# Fitting a helical minibinder to a Comatulida thioesterase

A lone arginine sits in a loop at the edge of this binding site on the acyl-coenzyme A thioesterase 13-like protein of Comatulida. Beside it runs a target helix, against which a 71-residue minibinder lays two helices of its own. Every structure here is computed, and every verdict on binding comes from a prediction rather than a measurement.

Target sequence: MAGSKSNATFQAIKQITQHVANTKRYDRVLRNIQVVSAKPGHCVCRLKVDEEHLNMYGTMHGGYISTLIDSVTTFALLSTEAGTAGVSVNLNVSFHKAAKPGDEVTIDGKVMKQGRTLAFTEAQLTNSDGVVLATGQHVKHVGSS

Starting binder: HNFHNITPEERRRLKKQRDAAIRNVEEFFDQKFRELEESGKGTEEALDELRKELKEDIKEVERIFSYYLNP

Co-folded model of the target and the binder:
């Protein structure tokens, strides 16, 4: 199950993100996201900040950052061996530094712990210089209830 | 959790994307089959093991997509 499974996981997550580019649902806001890697419990994505991602002050919208964290941590969870998307219980985001149009941001999502009923995930957003822009924690219910 | 059924168009598109991921996995394994045979180490046991890995990886793609196809 190991070996080539990282490639299969990556191909699946990559195609899922291409599907959302054509949906009418909320997830279409992620249509320009690029999957850099997807491994068991770890997904890295990249996005170039464009005008549609901005708040009224011309910097990356905090709600959009929260959406990126929500989605990329879910991709990391889907990438685990017994992983499922789960249902959000808590999403906590700390904003450290603004991103501007033209910035390339990297979203690094990881599964920190996966119990029988709860999965604990985290993500970090950085710019091209490696400066932390935001961090987040996403707790998901993954039980069968 | 009340996800409304995906539309026929969304389902068709999602299946197309699943099939594309499967094709990419198959291409990855085609290279591995060629390498195994070119190395001279392509025993029937080695080939059977590689076929099992391919099957398991296709199942992994199907598992991930099932969350979206059968919510």
């Amino acid at each position: 199950m190991a070996g080539s499974k990282s490639n299969a996981t990556f191909q699946a997550i990559k195609q899922i993100t291409q599907h959302v580019a054509n949906t009418k649902r909320y997830d279409r806001v992620l249509r320009n996201i690029q999957v850099v890697s997807a491994k068991p419990g770890h997904c890295v994505c990249r996005l170039k900040v464009d005008e549609e991602h901005l708040n009224m002050y011309g910097t990356m919208h905090g709600g959009y950052i929260s959406t990126l964290i929500d989605s990329v941590t879910t991709f990391a969870l889907l990438s685990t061996e017994a992983g499922t998307a789960g249902v959000s219980v808590n999403l906590n985001v700390s904003f450290h530094k603004a991103a501007k149009p033209g910035d390339e941001v990297t979203i690094d999502g990881k599964v920190m712990k996966q119990g029988r009923t709860l999965a604990f995930t985290e993500a970090q957003l950085t710019n091209s210089d490696g400066v932390v822009l935001a961090t987040g924690q996403h707790v998901k219910h993954v039980g069968s209830s | 959790h009340n996800f409304h059924n995906i539309t026929p168009e969304e389902r068709r598109r999602l299946k197309k994307q699943r099939d594309a991921a499967i094709r990419n996995v198959e291409e990855f394994f085609d290279q591995k089959f060629r390498e195994l045979e070119e190395s001279g180490k392509g025993t029937e046991e080695a080939l059977d093991e590689l076929r099992k890995e391919l099957k398991e990886d296709i199942k992994e793609v199907e598992r991930i997509f099932s969350y979206y196809l059968n919510p």

The binder's first helix runs from E10, which forms a salt bridge with that arginine, target R25, to F28 and F29 beside target S4. Its second helix returns along target A8, A12 and I16. Each design mutates the current lead, the best binder so far.

## Along the start of the target helix

What happens when A21N and F28Q are made together? The pair is predicted to be strongly deleterious. Originally A21 rests against target Q11 and Q15, and F28 against target S4 and N7, but the mutant cannot be placed reliably. Crowding at position 21 or loss of the aromatic ring could be responsible, and neither mutation is kept.

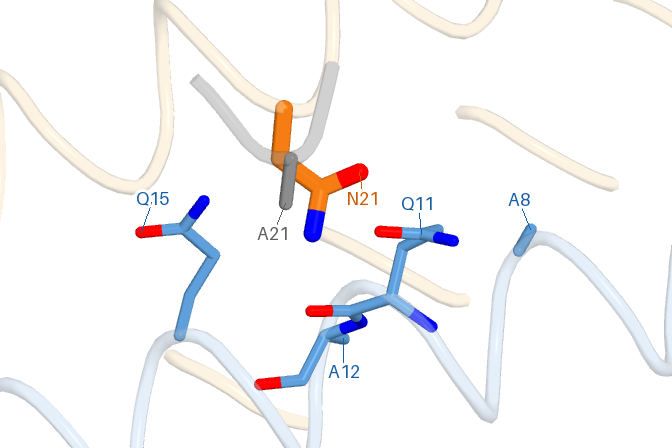
Binder A21N near target A8, Q11, A12 and Q15, with the old side chain gray, the new one orange and target residues blue. Only one of the repeated predictions is pictured each time, with dashes for its possible hydrogen bonds; the discussion ignores those that don't recur across predictions.

How does D57N fare? It is predicted to bind more weakly and is dropped. D57 hydrogen-bonds to target S4 and lies against S4 and A8. The asparagine bonds to the S4 backbone and still meets A8, but binder F28 and F29 lose touch with S4. New contacts from binder E53, E60 and Y67 apparently do not compensate.

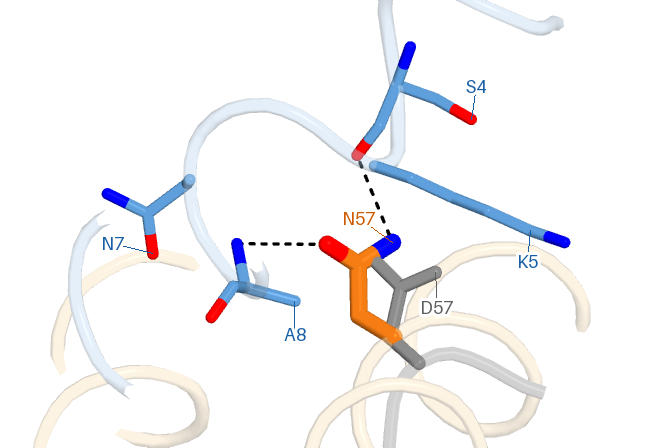
Binder D57N beside target S4, K5, N7 and A8.

What does N24E do? Predicted binding is stronger, and this design becomes the current lead. N24 both touches and hydrogen-bonds to target Q11, whereas the longer, charged glutamate only touches it. The contacts do not explain the gain.

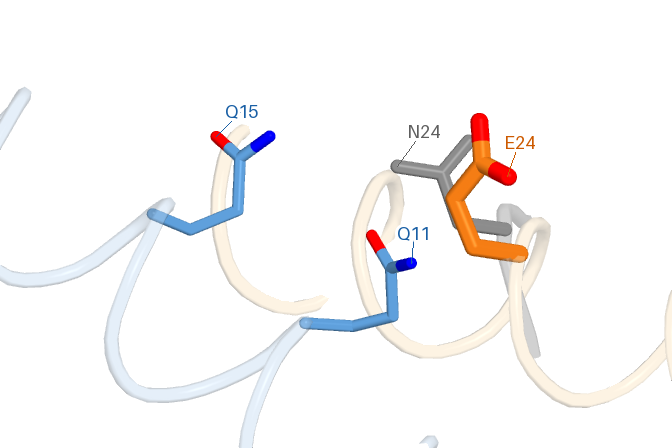
Binder N24E with target Q11 and Q15.

What follows from V61W? It is predicted to destabilize the complex severely, so valine stays. V61 nestles against target A8 and A12, and no dependable arrangement emerges with tryptophan. These small alanines probably let the helices approach too closely to admit a bulky ring.

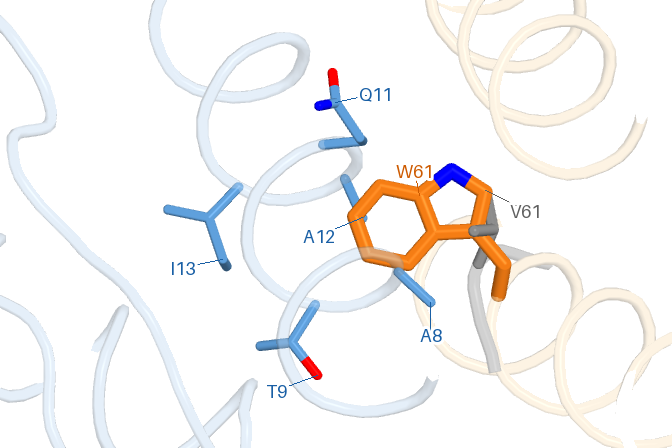
Binder V61W laid onto the earlier design's pose, near target A8, T9, Q11, A12 and I13.

How does D57N behave with E24 in place? It is predicted to be very harmful and is set aside. Asparagine bonds to the backbone of target S4 and touches target K5 and A8, while binder F28 and F29 again leave S4. Aspartate's negative charge may suit this spot, near a lysine and the partially positive amino end of the target helix.

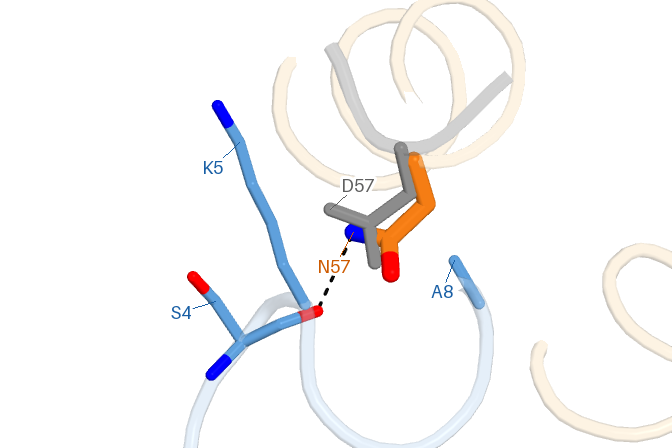
Binder D57N with target S4, K5 and A8.

## The far end of the target helix and the nearby loops

What is the effect of Q17R? The mutation is predicted to be beneficial and joins E24 in the current lead. Q17 lies against target Q15 and H19, bonding to the Q15 backbone. Arginine instead touches and hydrogen-bonds to target Q15 and Q18, so its reach and hydrogen-bond donors plausibly suit these amides. Elsewhere, binder R63 gives up backbone bonds to target L78 and G83 and settles against target E81.

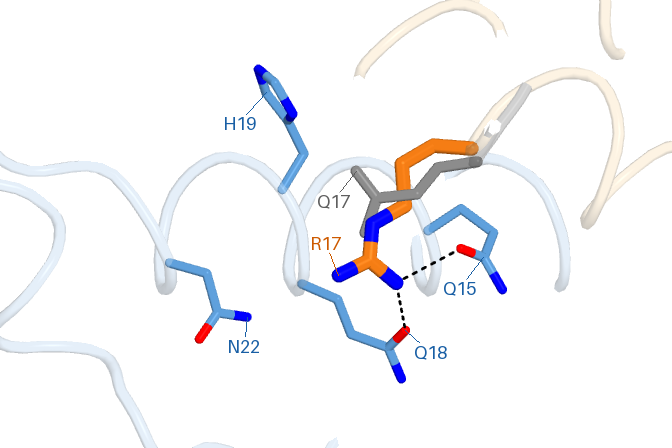
Binder Q17R among target Q15, Q18, H19 and N22.

What about R63Q combined with Y67E? Predicted binding is weaker, and the current lead stands. R63 bonds to the backbone of target T80 and E81, while glutamine keeps only the E81 bond. Y67 covers target L78 and A85, whereas glutamate meets target L78 and T84. A lost bond or a charge beside leucine could each be costly, but their effects cannot be separated.

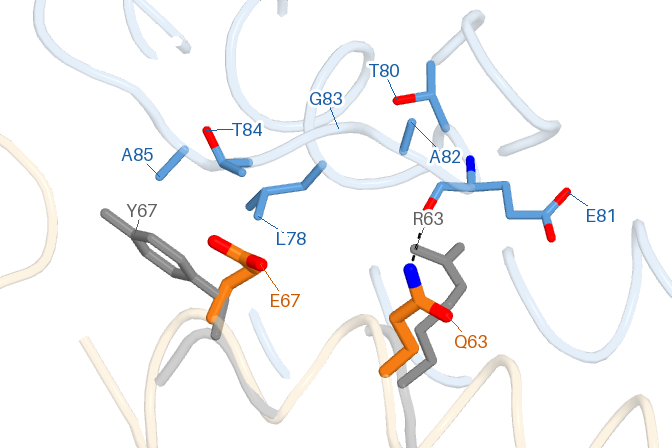
Binder R63Q and Y67E near target L78, T80, E81, T84 and A85.

How does a design with E10G and E56Y do? It is predicted to bind far more weakly, lacks a trustworthy bound model, and is discarded. Glycine cannot make E10's salt bridge to target R25 and tends to loosen helices, while E56 has no consistent target contact to lose. Suspicion therefore falls on E10G, though this pair cannot establish its role.

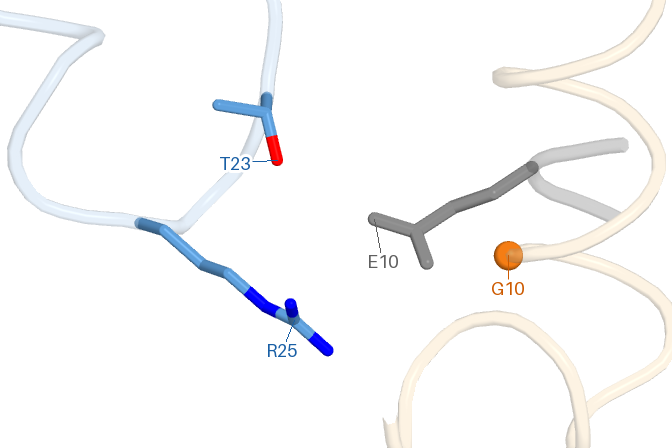
Binder E10G laid onto the earlier design's pose, beside target T23 and R25.

What does R17I bring? It is predicted to be highly deleterious, so arginine remains. R17 hydrogen-bonds to target Q15 and Q18, while the isoleucine design has no clear placement. A branched hydrocarbon cannot form such bonds, which suggests that this position favors a long polar side chain.

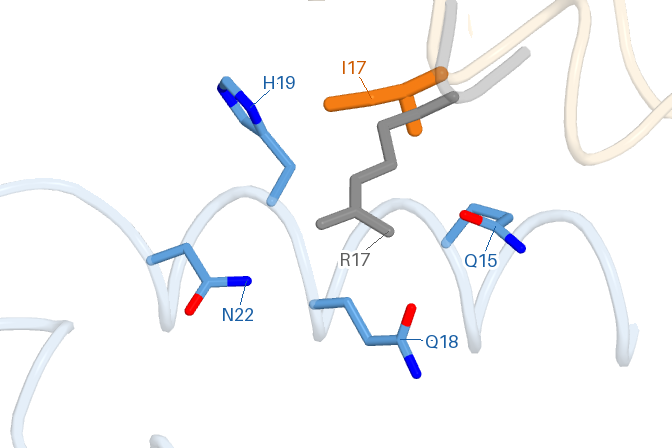
Binder R17I facing target Q15, Q18, H19 and N22.

## Across both binder helices

What does D57N do now that R17 is present too? It is predicted to destabilize the complex and is not adopted. The asparagine keeps contact with target A8 but loses the hydrogen bond to target S4, and binder F29 also leaves S4. Since asparagine is nearly the same size as aspartate, the repeated penalty points to charge or hydrogen-bonding pattern.

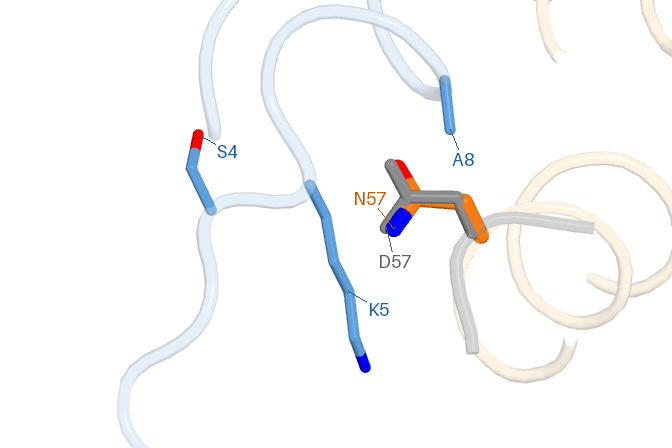
Binder D57N next to target S4, K5 and A8.

How does Y68F compare? It is predicted to be neutral, and the current lead keeps tyrosine. Both rings lie against target I16 and L78, suggesting that the hydroxyl adds little on this hydrophobic patch.

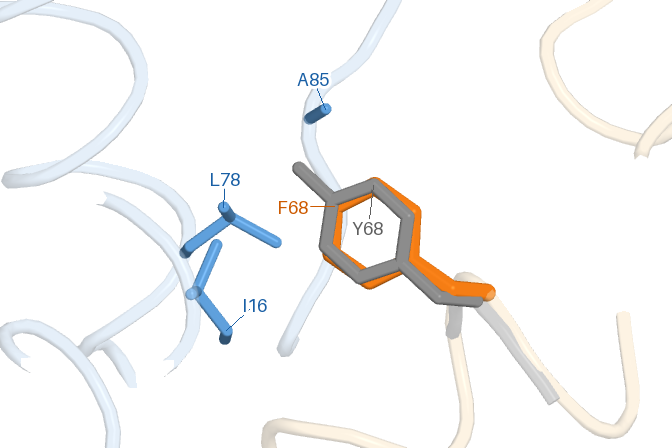
Binder Y68F with target I16, L78 and A85.

What comes of pairing E10Y with D57Q? Predicted binding is much weaker, and neither is carried forward. The acids that engage target R25 and S4 are both removed, and the resulting complex is too uncertain to read contacts from. Either loss could contribute.

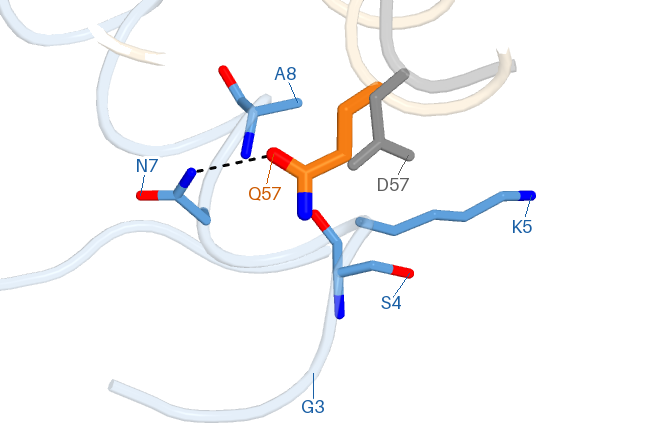
Binder D57Q near target G3, S4, K5, N7 and A8.

And R17Q together with E24D? The combination is predicted to be very harmful, leaving the current lead unchanged. Glutamine trades arginine's hydrogen bonds to target Q15 and Q18 for one to target H19, while aspartate, like glutamate, touches target Q11. The earlier Q17R result suggests that losing arginine explains some of the penalty, but the shorter acid's share is unknown.

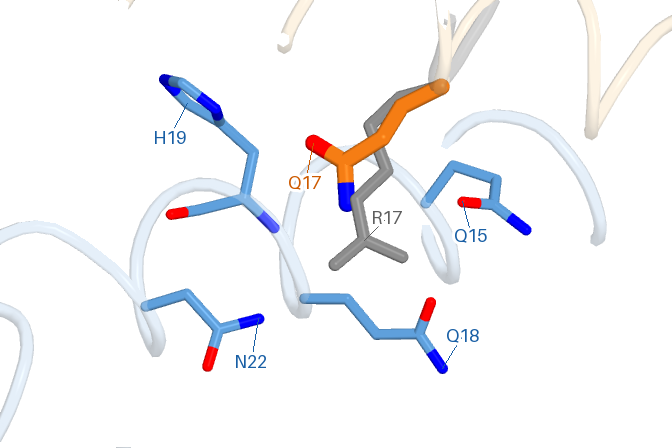
Binder R17Q alongside target Q15, Q18, H19 and N22.

## Around the rim of the interface

Where does E60V lead? The design is predicted to bind more tightly and becomes the current lead. Both side chains touch target A8, so the contacts alone give no reason. Possibly a compact nonpolar group suits the alanine's methyl better than a charged one does.

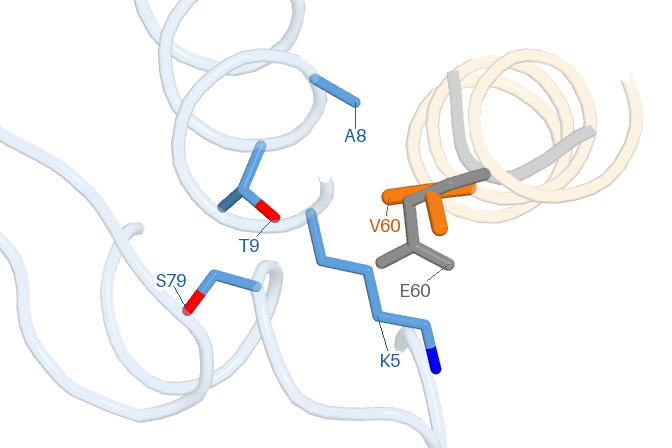
Binder E60V near target K5, A8, T9 and S79.

What is the result of H1S? It is predicted to be harmless but offers no clear gain, so histidine stays. Neither residue holds a lasting contact with the target from this terminal loop. Binder E53 newly touches target M1, with no evident benefit.

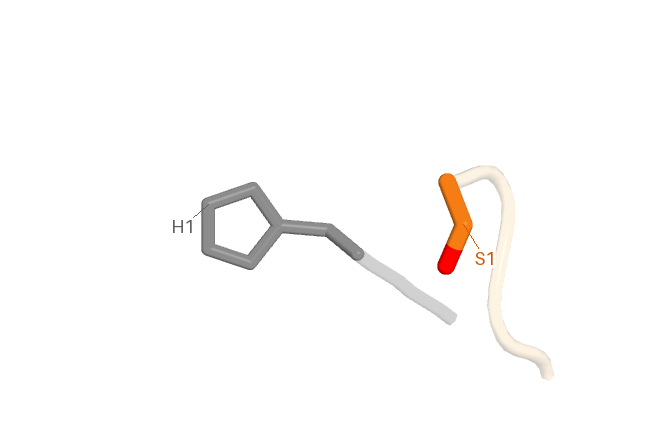
Binder H1S, with no target residue close enough to be drawn.

How do R13D and Y67S work out together? They are predicted to be helpful, and both enter the current lead. R13 only grazes target H19, whereas aspartate rests against it and forms a hydrogen bond. Y67 lies on target L78, T84 and A85, which serine merely brushes, along with target G83.

Elsewhere, binder A20 gains contact with target Q15, binder R17 loses its hydrogen bond to that glutamine, and binder I64 leaves target L78. The new histidine bond may outweigh the lost packing, but neither mutation is tested alone.

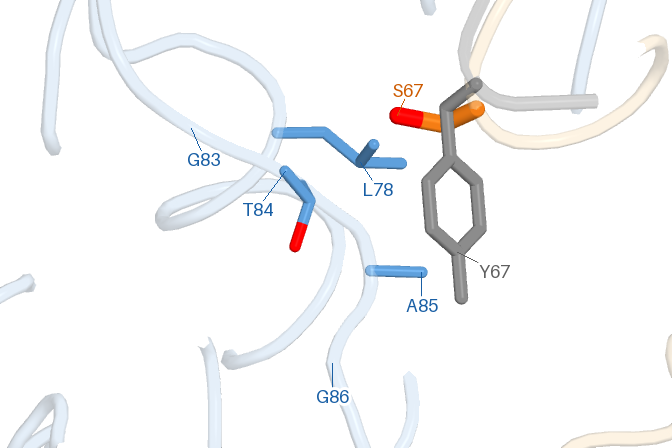
Binder Y67S beside target L78, G83, T84, A85 and G86.

## The whole interface

The best design carries R13D, Q17R, N24E, E60V and Y67S. It is predicted to bind far more tightly than the starting binder, and its interface is modelled with confidence.

Final binder: HNFHNITPEERRDLKKRRDAAIREVEEFFDQKFRELEESGKGTEEALDELRKELKEDIKVVERIFSSYLNP

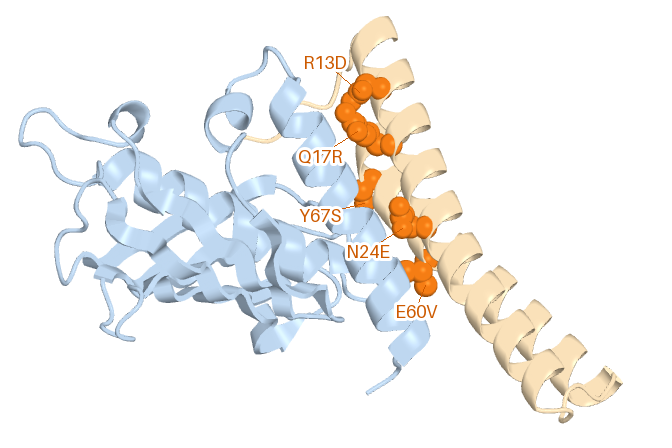
The whole final complex, with the target pale blue, the binder pale orange and side chains that differ from the start as orange spheres.

The predictions favor a closely fitted nonpolar core. Compact valines at binder positions 60 and 61 cover target A8, and V61, I64 and F65 surround target A12. Tyrosine or phenylalanine at position 68 covers target I16 and L78, while binder F28 and F29 close over target S4.

Around this core, they favor aspartate at binder position 57 for target S4, arginine at 17 for target Q15 and Q18, and glutamate at 24 beside target Q11. Support is less direct, coming from paired mutations, for binder E10 at target R25, binder D13 at target H19, and binder R63 along the target's loop backbone. Position 67 need not be aromatic, at least alongside D13.

The predictions argue against a bulky ring at binder position 61, a neutral amide at 57 and a branched hydrocarbon at 17. They also suggest caution about removing the acid at 10, making 21 and 28 polar together, or combining R63Q with Y67E.